# Shaping a nanobody against an archaeal small nuclear ribonucleoprotein

The target is a small nuclear ribonucleoprotein from Nitrososphaeria, or possibly one domain of it. Its binding site lies mostly on beta strands, where hydrophobic side chains sit among lysines and acidic residues.

Target sequence: MSSPNNQSTNILHGSLNKDILLKLKGKRTIKGKLKSFDQYMNLTLENATEIFEGDKTQEMGEIFIKGENIVIIATD

Starting nanobody (VHH) sequence: DVQLVESGGGLVQPGGSLRLSCAYSGSISGIVSMDWYRQAPGKERELVAGIDIGNSDYADSTNYADSVKGRFTISRDSAKNTVYLQMNSLKPEDTAVYYCNALLYLRGRVTNYWGQGTQVTVSS

The two are predicted to dock like this:
């Protein structure tokens, strides 16, 4: 599929080197600093933390997120 | 801060229906999801249904526990700042305290807010 989200990638340009929050398929929530992205919304995050129910968290360091797994990107 | 107030719980016979409401107020612009959880006596709290709040780039997205799919529907009325849980075909195993949860993301911080809960009892 061609990328239908050109305006979404523009928003990611504004979030480079800033914290973002991702809601992923499977009810996963990950916060991290946006290091890079591509036209398919594949992302690299650094200092990433997965957030679980309650206050439980797991630090994940630098991670790669495939765009197909992203449900929502929240930015400041 | 965000305040959450659940309502709509009660006693209902098996096969009946209830609609729960969660009114949210306060500093709500950072809310990224609203979820319903439930906790039966002696059991751990479990996710029932959730709605990930969309924006200009994303539509709202809903999800359900397998045990309630096809029977429960989560919805949102943004004009009233309220999330609903329509519960149909209720079963005794649905008996629990139901809690509303809001997840906020603001200035790099993630915060959870919880309501006080509303009791749902399904009994003959």
């Amino acid at each position: 599929m061609s990328s239908p989200n050109n305006q979404s990638t523009n928003i990611l340009h504004g979030s480079l080197n800033k914290d973002i929050l991702l809601k992923l398929k499977g009810k996963r929530t990950i916060k991290g600093k946006l290091k890079s992205f591509d036209q398919y919304m594949n992302l690299t995050l650094e200092n990433a933390t997965e957030i679980f129910e309650g206050d439980k968290t797991q630090e994940m360091g630098e991670i790669f997120i495939k765009g197909e797994n992203i449900v929502i990107i929240a930015t400041d | 801060d965000v305040q959450l107030v659940e309502s709509g719980g009660g006693l209902v016979q098996p096969g009946g229906s209830l609609r729960l409401s969660c009114a949210y107020s306060g500093s709500i612009s950072g809310i990224v999801s609203m979820d319903w959880y439930r906790q039966a006596p002696g059991k751990e709290r479990e996710l029932v249904a959730g709605i990930d709040i969309g924006n200009s780039d994303y539509a709202d997205s809903t999800n359900y526990a397998d045990s309630v799919k096809g029977r429960f529907t989560i919805s949102r009325d943004s004009a009233k700042n309220t999330v609903y849980l329509q519960m149909n075909s209720l079963k005794p195993e649905d008996t629990a305290v139901y809690y509303c949860n809001a997840l906020l993301y603001l200035r790099g911080r993630v915060t959870n807010y919880w309501g006080q809960g509303t009791q749902v009892t399904v009994s003959s």

All structures and binding outcomes here come from prediction, and none has been measured. Residues are numbered sequentially along each chain, not by an antibody convention. Each step makes one change to the parent sequence, meaning the best binder so far.

## p.Tyr105Phe

Binder Tyr105, in CDR3, hydrogen-bonds to the backbone of target Asp19 and lies against target Ile20, Leu21, Lys31, Ala74 and Thr75. If the binder carried phenylalanine here, would binding get stronger?

Yes, it is predicted to get stronger. Phe105 loses the hydrogen bond but touches all the same residues, and binder Val32 gains contact with target Lys23. The patch probably suits the ring better without a polar hydroxyl to bury. The change enters the parent sequence.

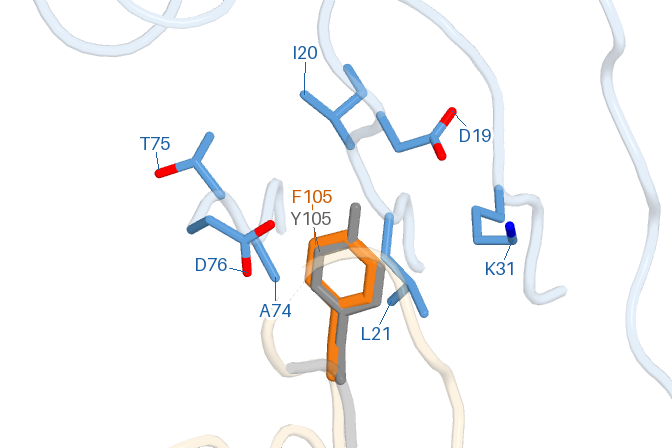
p.Tyr105Phe, with the old side chain gray, the new one orange, and target residues including Asp19, Leu21, Lys31 and Ala74 blue. Only one of the repeated predictions is pictured each time, with dashes for its possible hydrogen bonds; the text goes by what most predictions agree on, which may be fewer bonds.

## p.Arg107Asp

Binder Arg107, in CDR3, forms a backbone hydrogen bond to target Asp76. What verdict describes the predicted effect of aspartate here?

Decline. The backbone bond survives, but some contacts with target Leu21, Lys23 and Ile73 disappear elsewhere. Placing a negative charge near the target's acidic end is the likely cost, and arginine stays.

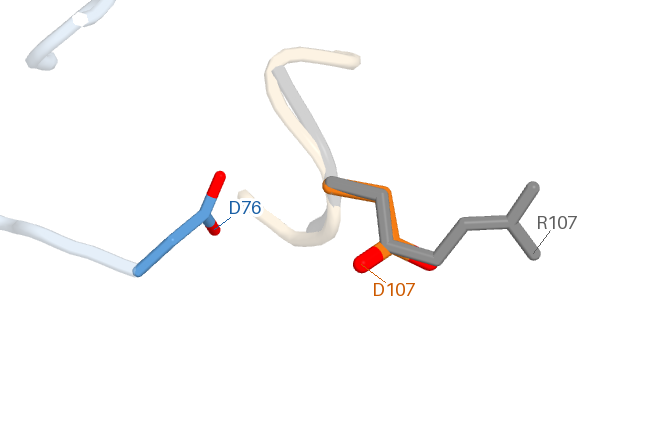
p.Arg107Asp beside target Asp76.

## p.Gly54Lys

Binder Gly54, in CDR2, only grazes target Ile72. Would lysine disrupt binding?

Yes, modelled binding suffers. Lys54 touches Ile72 and hydrogen-bonds to the backbone of target Val71, but binder Tyr58 loses both of those partners. The new contacts seem to displace more useful ones, and glycine stays.

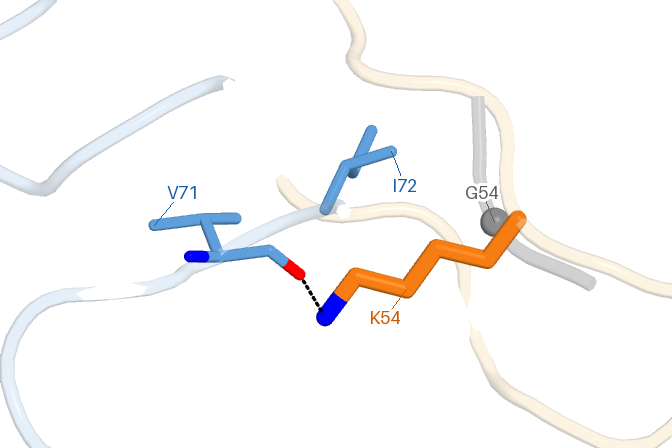
p.Gly54Lys with target Val71 and Ile72.

## p.Tyr58Trp

Binder Tyr58, in CDR2, rests on target Val71, Ile72 and Ile73. Should tryptophan here take priority when choosing binders to make?

No, predicted binding falls, so it is set aside. Trp58 instead meets Ser2, Ser3 and Pro4 at the target's N-terminus. The larger ring may not fit where tyrosine lies along the hydrophobic strand.

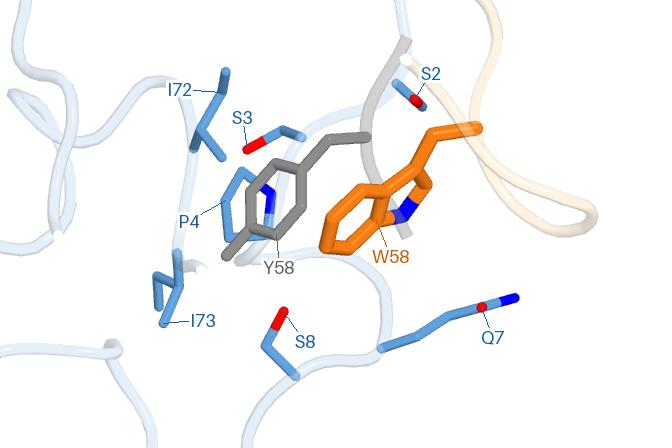
p.Tyr58Trp with target residues including Ser2, Ser3, Pro4, Ile72 and Ile73.

## p.Phe105Leu

Binder Phe105 covers target Asp19, Ile20, Leu21, Lys31, Ala74 and Thr75. Would binding get stronger with leucine in its place?

No, it is predicted to weaken greatly. The binder can no longer be placed reliably on the target, so there are no new contacts to read. Leucine is hydrophobic too, which suggests that the ring's size and flat face matter. Phenylalanine stays.

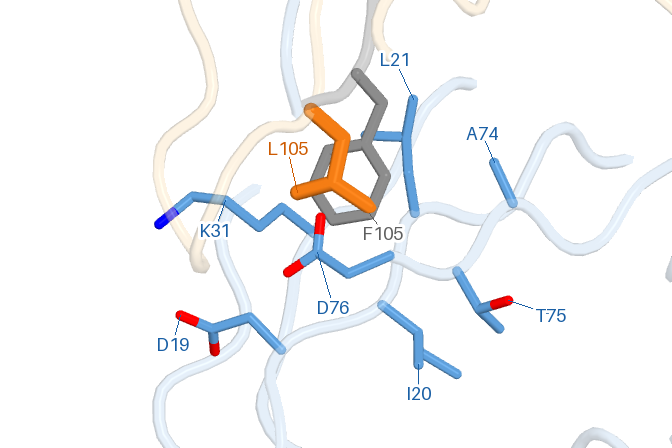
p.Phe105Leu with target residues including Ile20, Leu21, Lys31 and Ala74.

## p.Tyr58Arg

Binder Tyr58 lies along the target strand from Val71 to Ile73. What is the expected consequence of arginine here?

Decline. Arg58 touches target Met1 and Ile72, giving up Val71 and Ile73. A flexible, charged side chain probably covers this nonpolar stretch less well than the ring does. The parent sequence is unchanged.

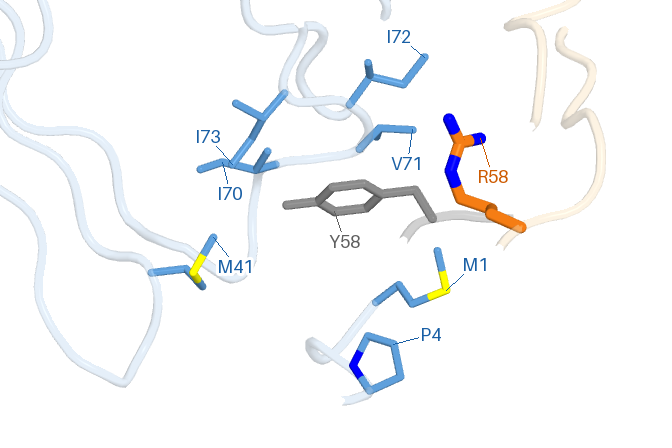
p.Tyr58Arg with target residues including Met1, Val71, Ile72 and Ile73.

## p.Ser33Val

Binder Ser33, in CDR1, hydrogen-bonds to target Lys23. Would valine disrupt binding?

Yes, the prediction is severe disruption. Val33 presses against Lys23 without a hydrogen bond, and neighboring binder Val32 loses target Leu21. A branched, nonpolar group may crowd the space beside the lysine. Serine stays.

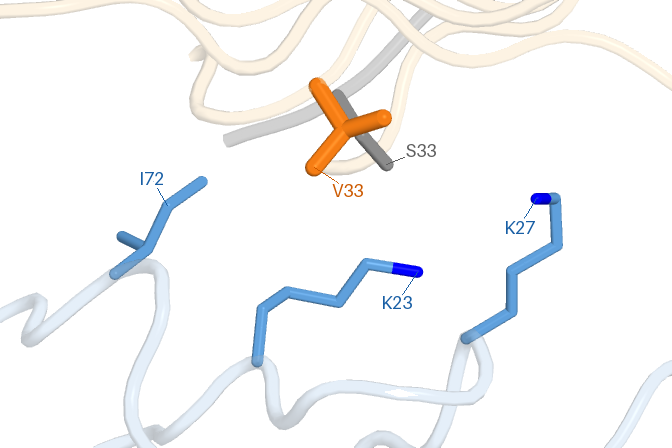
p.Ser33Val with target Lys23, Lys27 and Ile72.

## p.Tyr58Val

Binder Tyr58 has aliphatic partners in target Val71, Ile72 and Ile73. Does a variant with valine here deserve priority?

No, computed binding falls. Val58 makes no lasting contact with the target, presumably because it is too short to reach the strand. Matching the surface's chemistry seems to help little across a gap, and tyrosine stays.

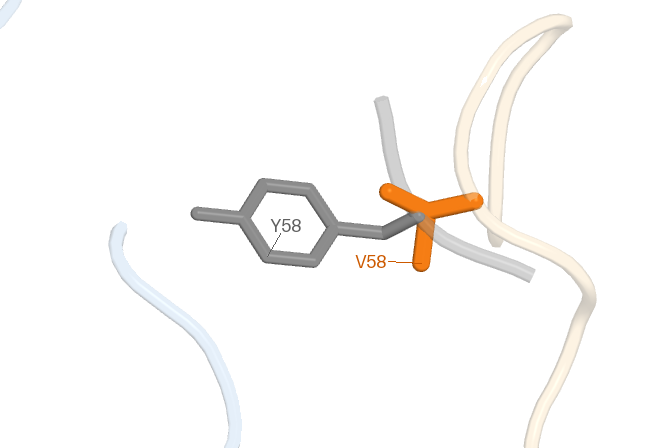
p.Tyr58Val, with the old binder overlaid on the new pose.

## p.Asp57Val

Binder Asp57, in CDR2, just brushes Gln7 and Ile11 on the target's helix. If the binder carried valine here, would binding get stronger?

Yes, it is expected to strengthen. Val57 settles against target Ser8 and Ile11, while binder Asn55 gains a hydrogen bond to the backbone of target Ile73. A nonpolar group likely suits Ile11 better than a carboxylate does. Although binder Val110 loses target Leu21, the change joins the parent sequence.

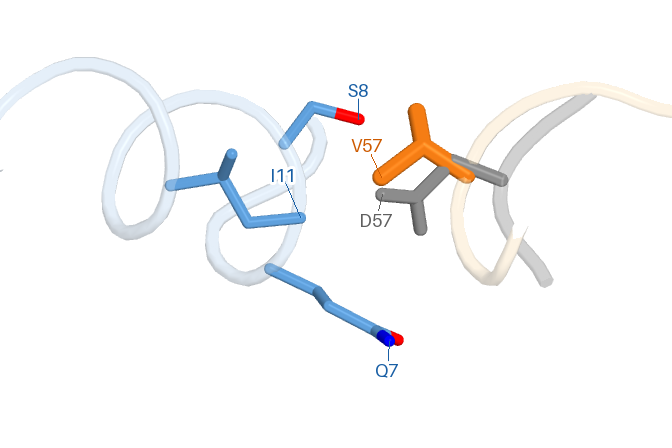
p.Asp57Val with target Gln7, Ser8 and Ile11.

## p.Val32Ile

Binder Val32, in CDR1, sits against target Leu21 and Lys23. Which word sums up the predicted effect of isoleucine?

Decline, and a steep one. Ile32 keeps both partners and binder Val110 regains Leu21, but CDR2 loses its hydrogen bond to target Ile73 and some packing against target Ser8 and Lys23. The local contacts do not explain so large a drop, though the extra carbon may shift the binder's seating. Valine stays.

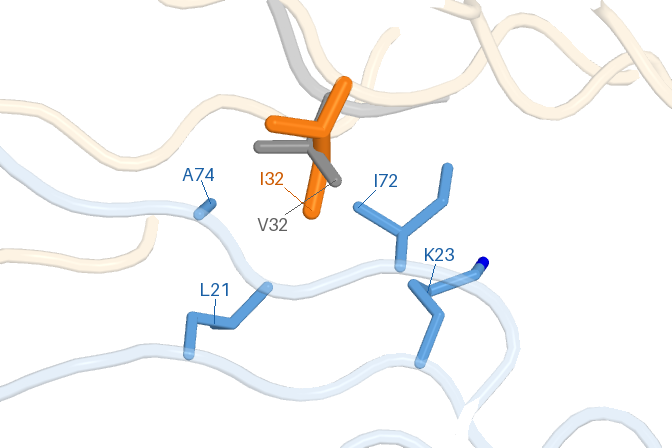
p.Val32Ile with target Leu21, Lys23, Ile72 and Ala74.

## p.Phe105Val

Binder Phe105 now touches target Asp76 as well as Asp19, Ile20, Leu21, Lys31, Ala74 and Thr75. Would valine disrupt binding?

Yes, predicted binding is badly disrupted. As with leucine, no dependable arrangement of the complex emerges. Both results suggest that a smaller aliphatic side chain cannot anchor this broad patch, and phenylalanine remains.

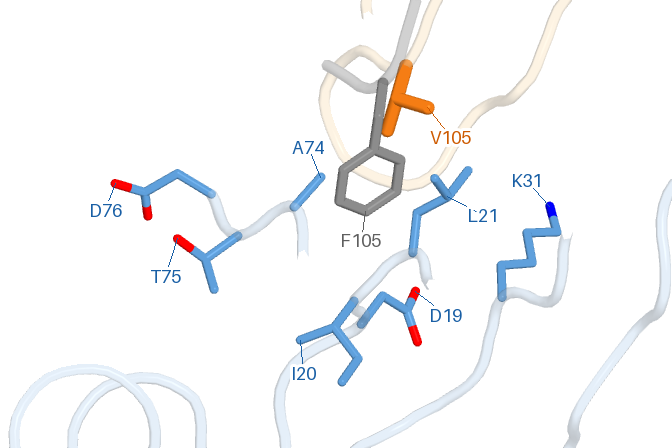
p.Phe105Val with target residues including Leu21, Lys31, Ala74 and Asp76.

## p.Val32Met

Binder Val32 contacts target Leu21 and Lys23 with a short, branched side chain. Should the longer, unbranched methionine be prioritized?

No, modelled binding falls. Met32 keeps Leu21 but trades Lys23 for target Ala74, and binder Asn112 picks up target Asp55. The position appears to have little spare room, with flexible methionine perhaps adapting better than isoleucine. The parent sequence keeps valine.

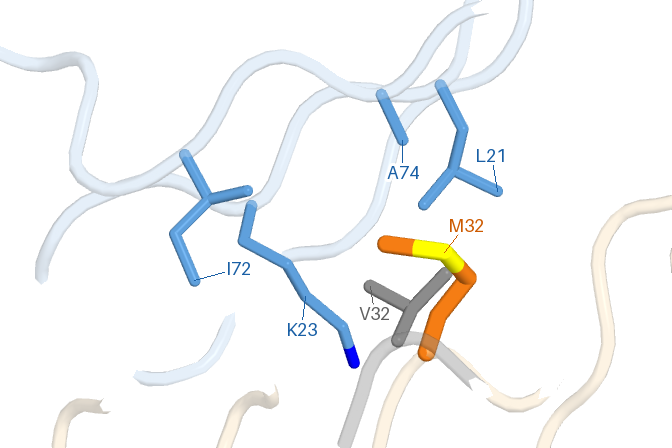
p.Val32Met with target Leu21, Lys23, Ile72 and Ala74.

## p.Asp52Glu

In the current parent sequence, binder Asp52 of CDR2 touches target Lys23 and Ile72 and forms a salt bridge with Lys23. Would glutamate make binding stronger?

Yes, stronger binding is predicted. Glu52 keeps those contacts, adds target Val71, and forms a salt bridge with target Lys27, as aspartate does in the starting design. Its extra reach probably makes both lysines easier to engage, outweighing the loss of binder Ser33's hydrogen bond to Lys23. The change is carried forward.

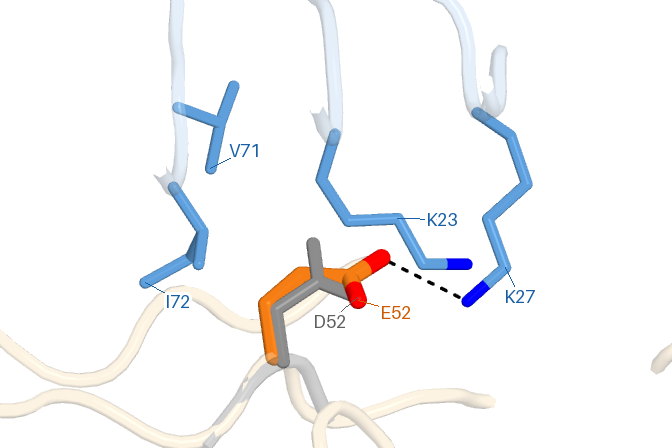
p.Asp52Glu with target Lys23, Lys27, Val71 and Ile72.

## p.Arg109Ile

Binder Arg109, in CDR3, has no consistent partner on the target. What does isoleucine here do to computed binding?

Decline. Ile109 finds no partner either, so the contacts leave this result unexplained. Arginine stays.

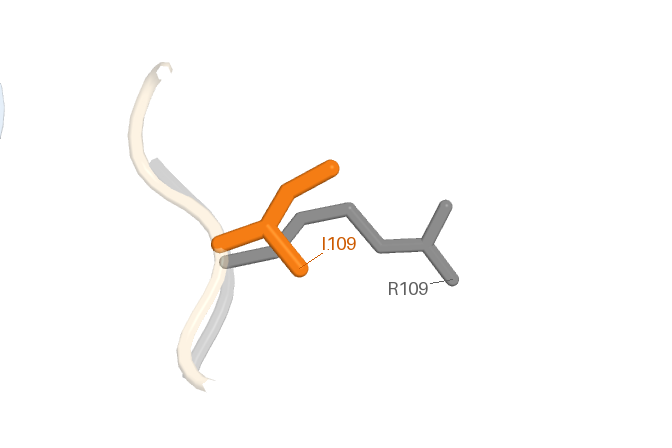
p.Arg109Ile, with no target residue near enough to show.

## p.Ser33Gly

Binder Ser33 now only skims target Lys23. Would glycine disrupt binding?

No, predicted binding looks about the same. Gly33 makes no stable target contact, and binder Asn63 gains a hydrogen bond to target Lys27. Binder Val32 and Glu52 lose target Lys23 and Val71, respectively. The serine hydroxyl seems dispensable here, which fits bulk being the trouble with valine. With no clear gain, the parent sequence keeps serine.

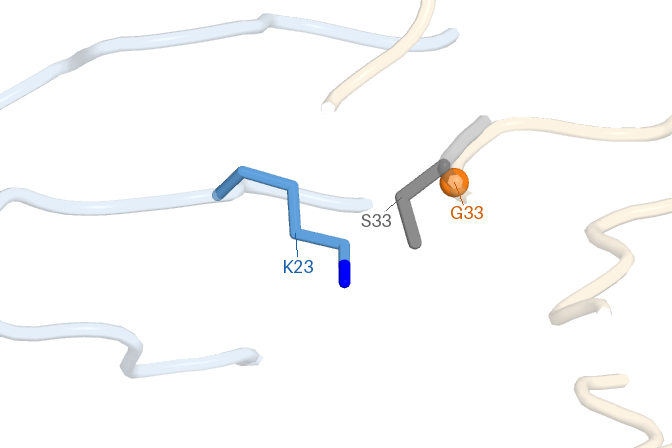
p.Ser33Gly beside target Lys23.

## p.Gly50Arg

Binder Gly50, in CDR2, makes only glancing contact with target Lys27. Should arginine here be a priority?

No, expected binding falls sharply. Arg50 brings positive charge close to target Lys23, while Lys27 loses its salt bridge with binder Asp35 and its contact with binder Leu47. Repulsion and crowding probably outweigh new contacts elsewhere with target Lys23, Lys31 and Asp55. Glycine stays.

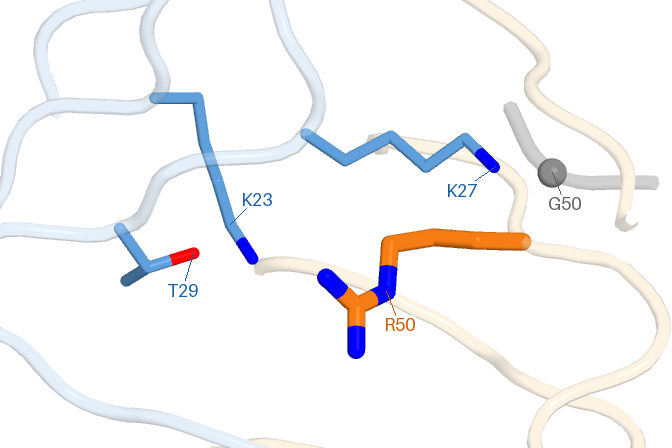
p.Gly50Arg with target Lys23, Lys27 and Thr29.

## p.Asp52Glu, p.Asp57Val and p.Tyr105Phe together

The best design carries these three changes. It is predicted to bind far better than the starting nanobody, and its interface is modelled with confidence.

Final sequence: DVQLVESGGGLVQPGGSLRLSCAYSGSISGIVSMDWYRQAPGKERELVAGIEIGNSVYADSTNYADSVKGRFTISRDSAKNTVYLQMNSLKPEDTAVYYCNALLFLRGRVTNYWGQGTQVTVSS

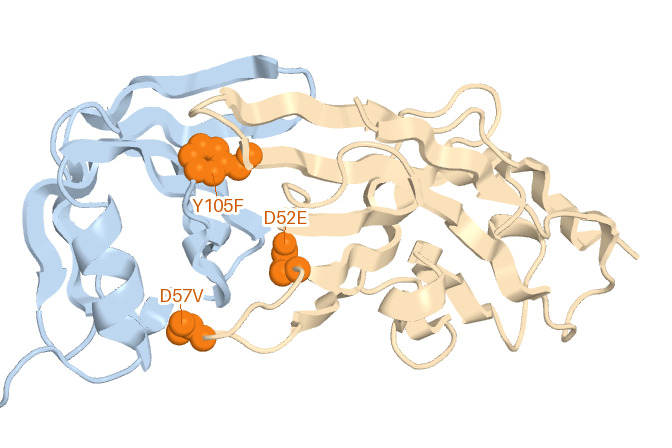
The final complex, with the target pale blue, the binder pale orange, and the side chains from p.Asp52Glu, p.Asp57Val and p.Tyr105Phe as orange spheres.

Against this target, the predictions favor aromatic rings of matching size on the strands: binder Phe105 over the target patch around Leu21 and Ala74, and binder Tyr58 along target Ile70 to Ile73. They favor acidic partners for target Lys23 and Lys27, with binder Glu52 reaching both and binder Asp35 pairing with Lys27. Compact hydrophobic side chains suit binder positions 32 and 57, facing target Leu21 and Ile11, respectively. Hydrogen bonds involving backbone atoms add support at binder Asn55, Arg107 and Gly108.

The predictions disfavor smaller aliphatic residues at binder position 105, tryptophan, arginine or valine at 58, and added bulk at 32, 33, 50 or 54. They also argue against bringing like charges together, whether a positive group beside target Lys23 or a negative one beside target Asp76.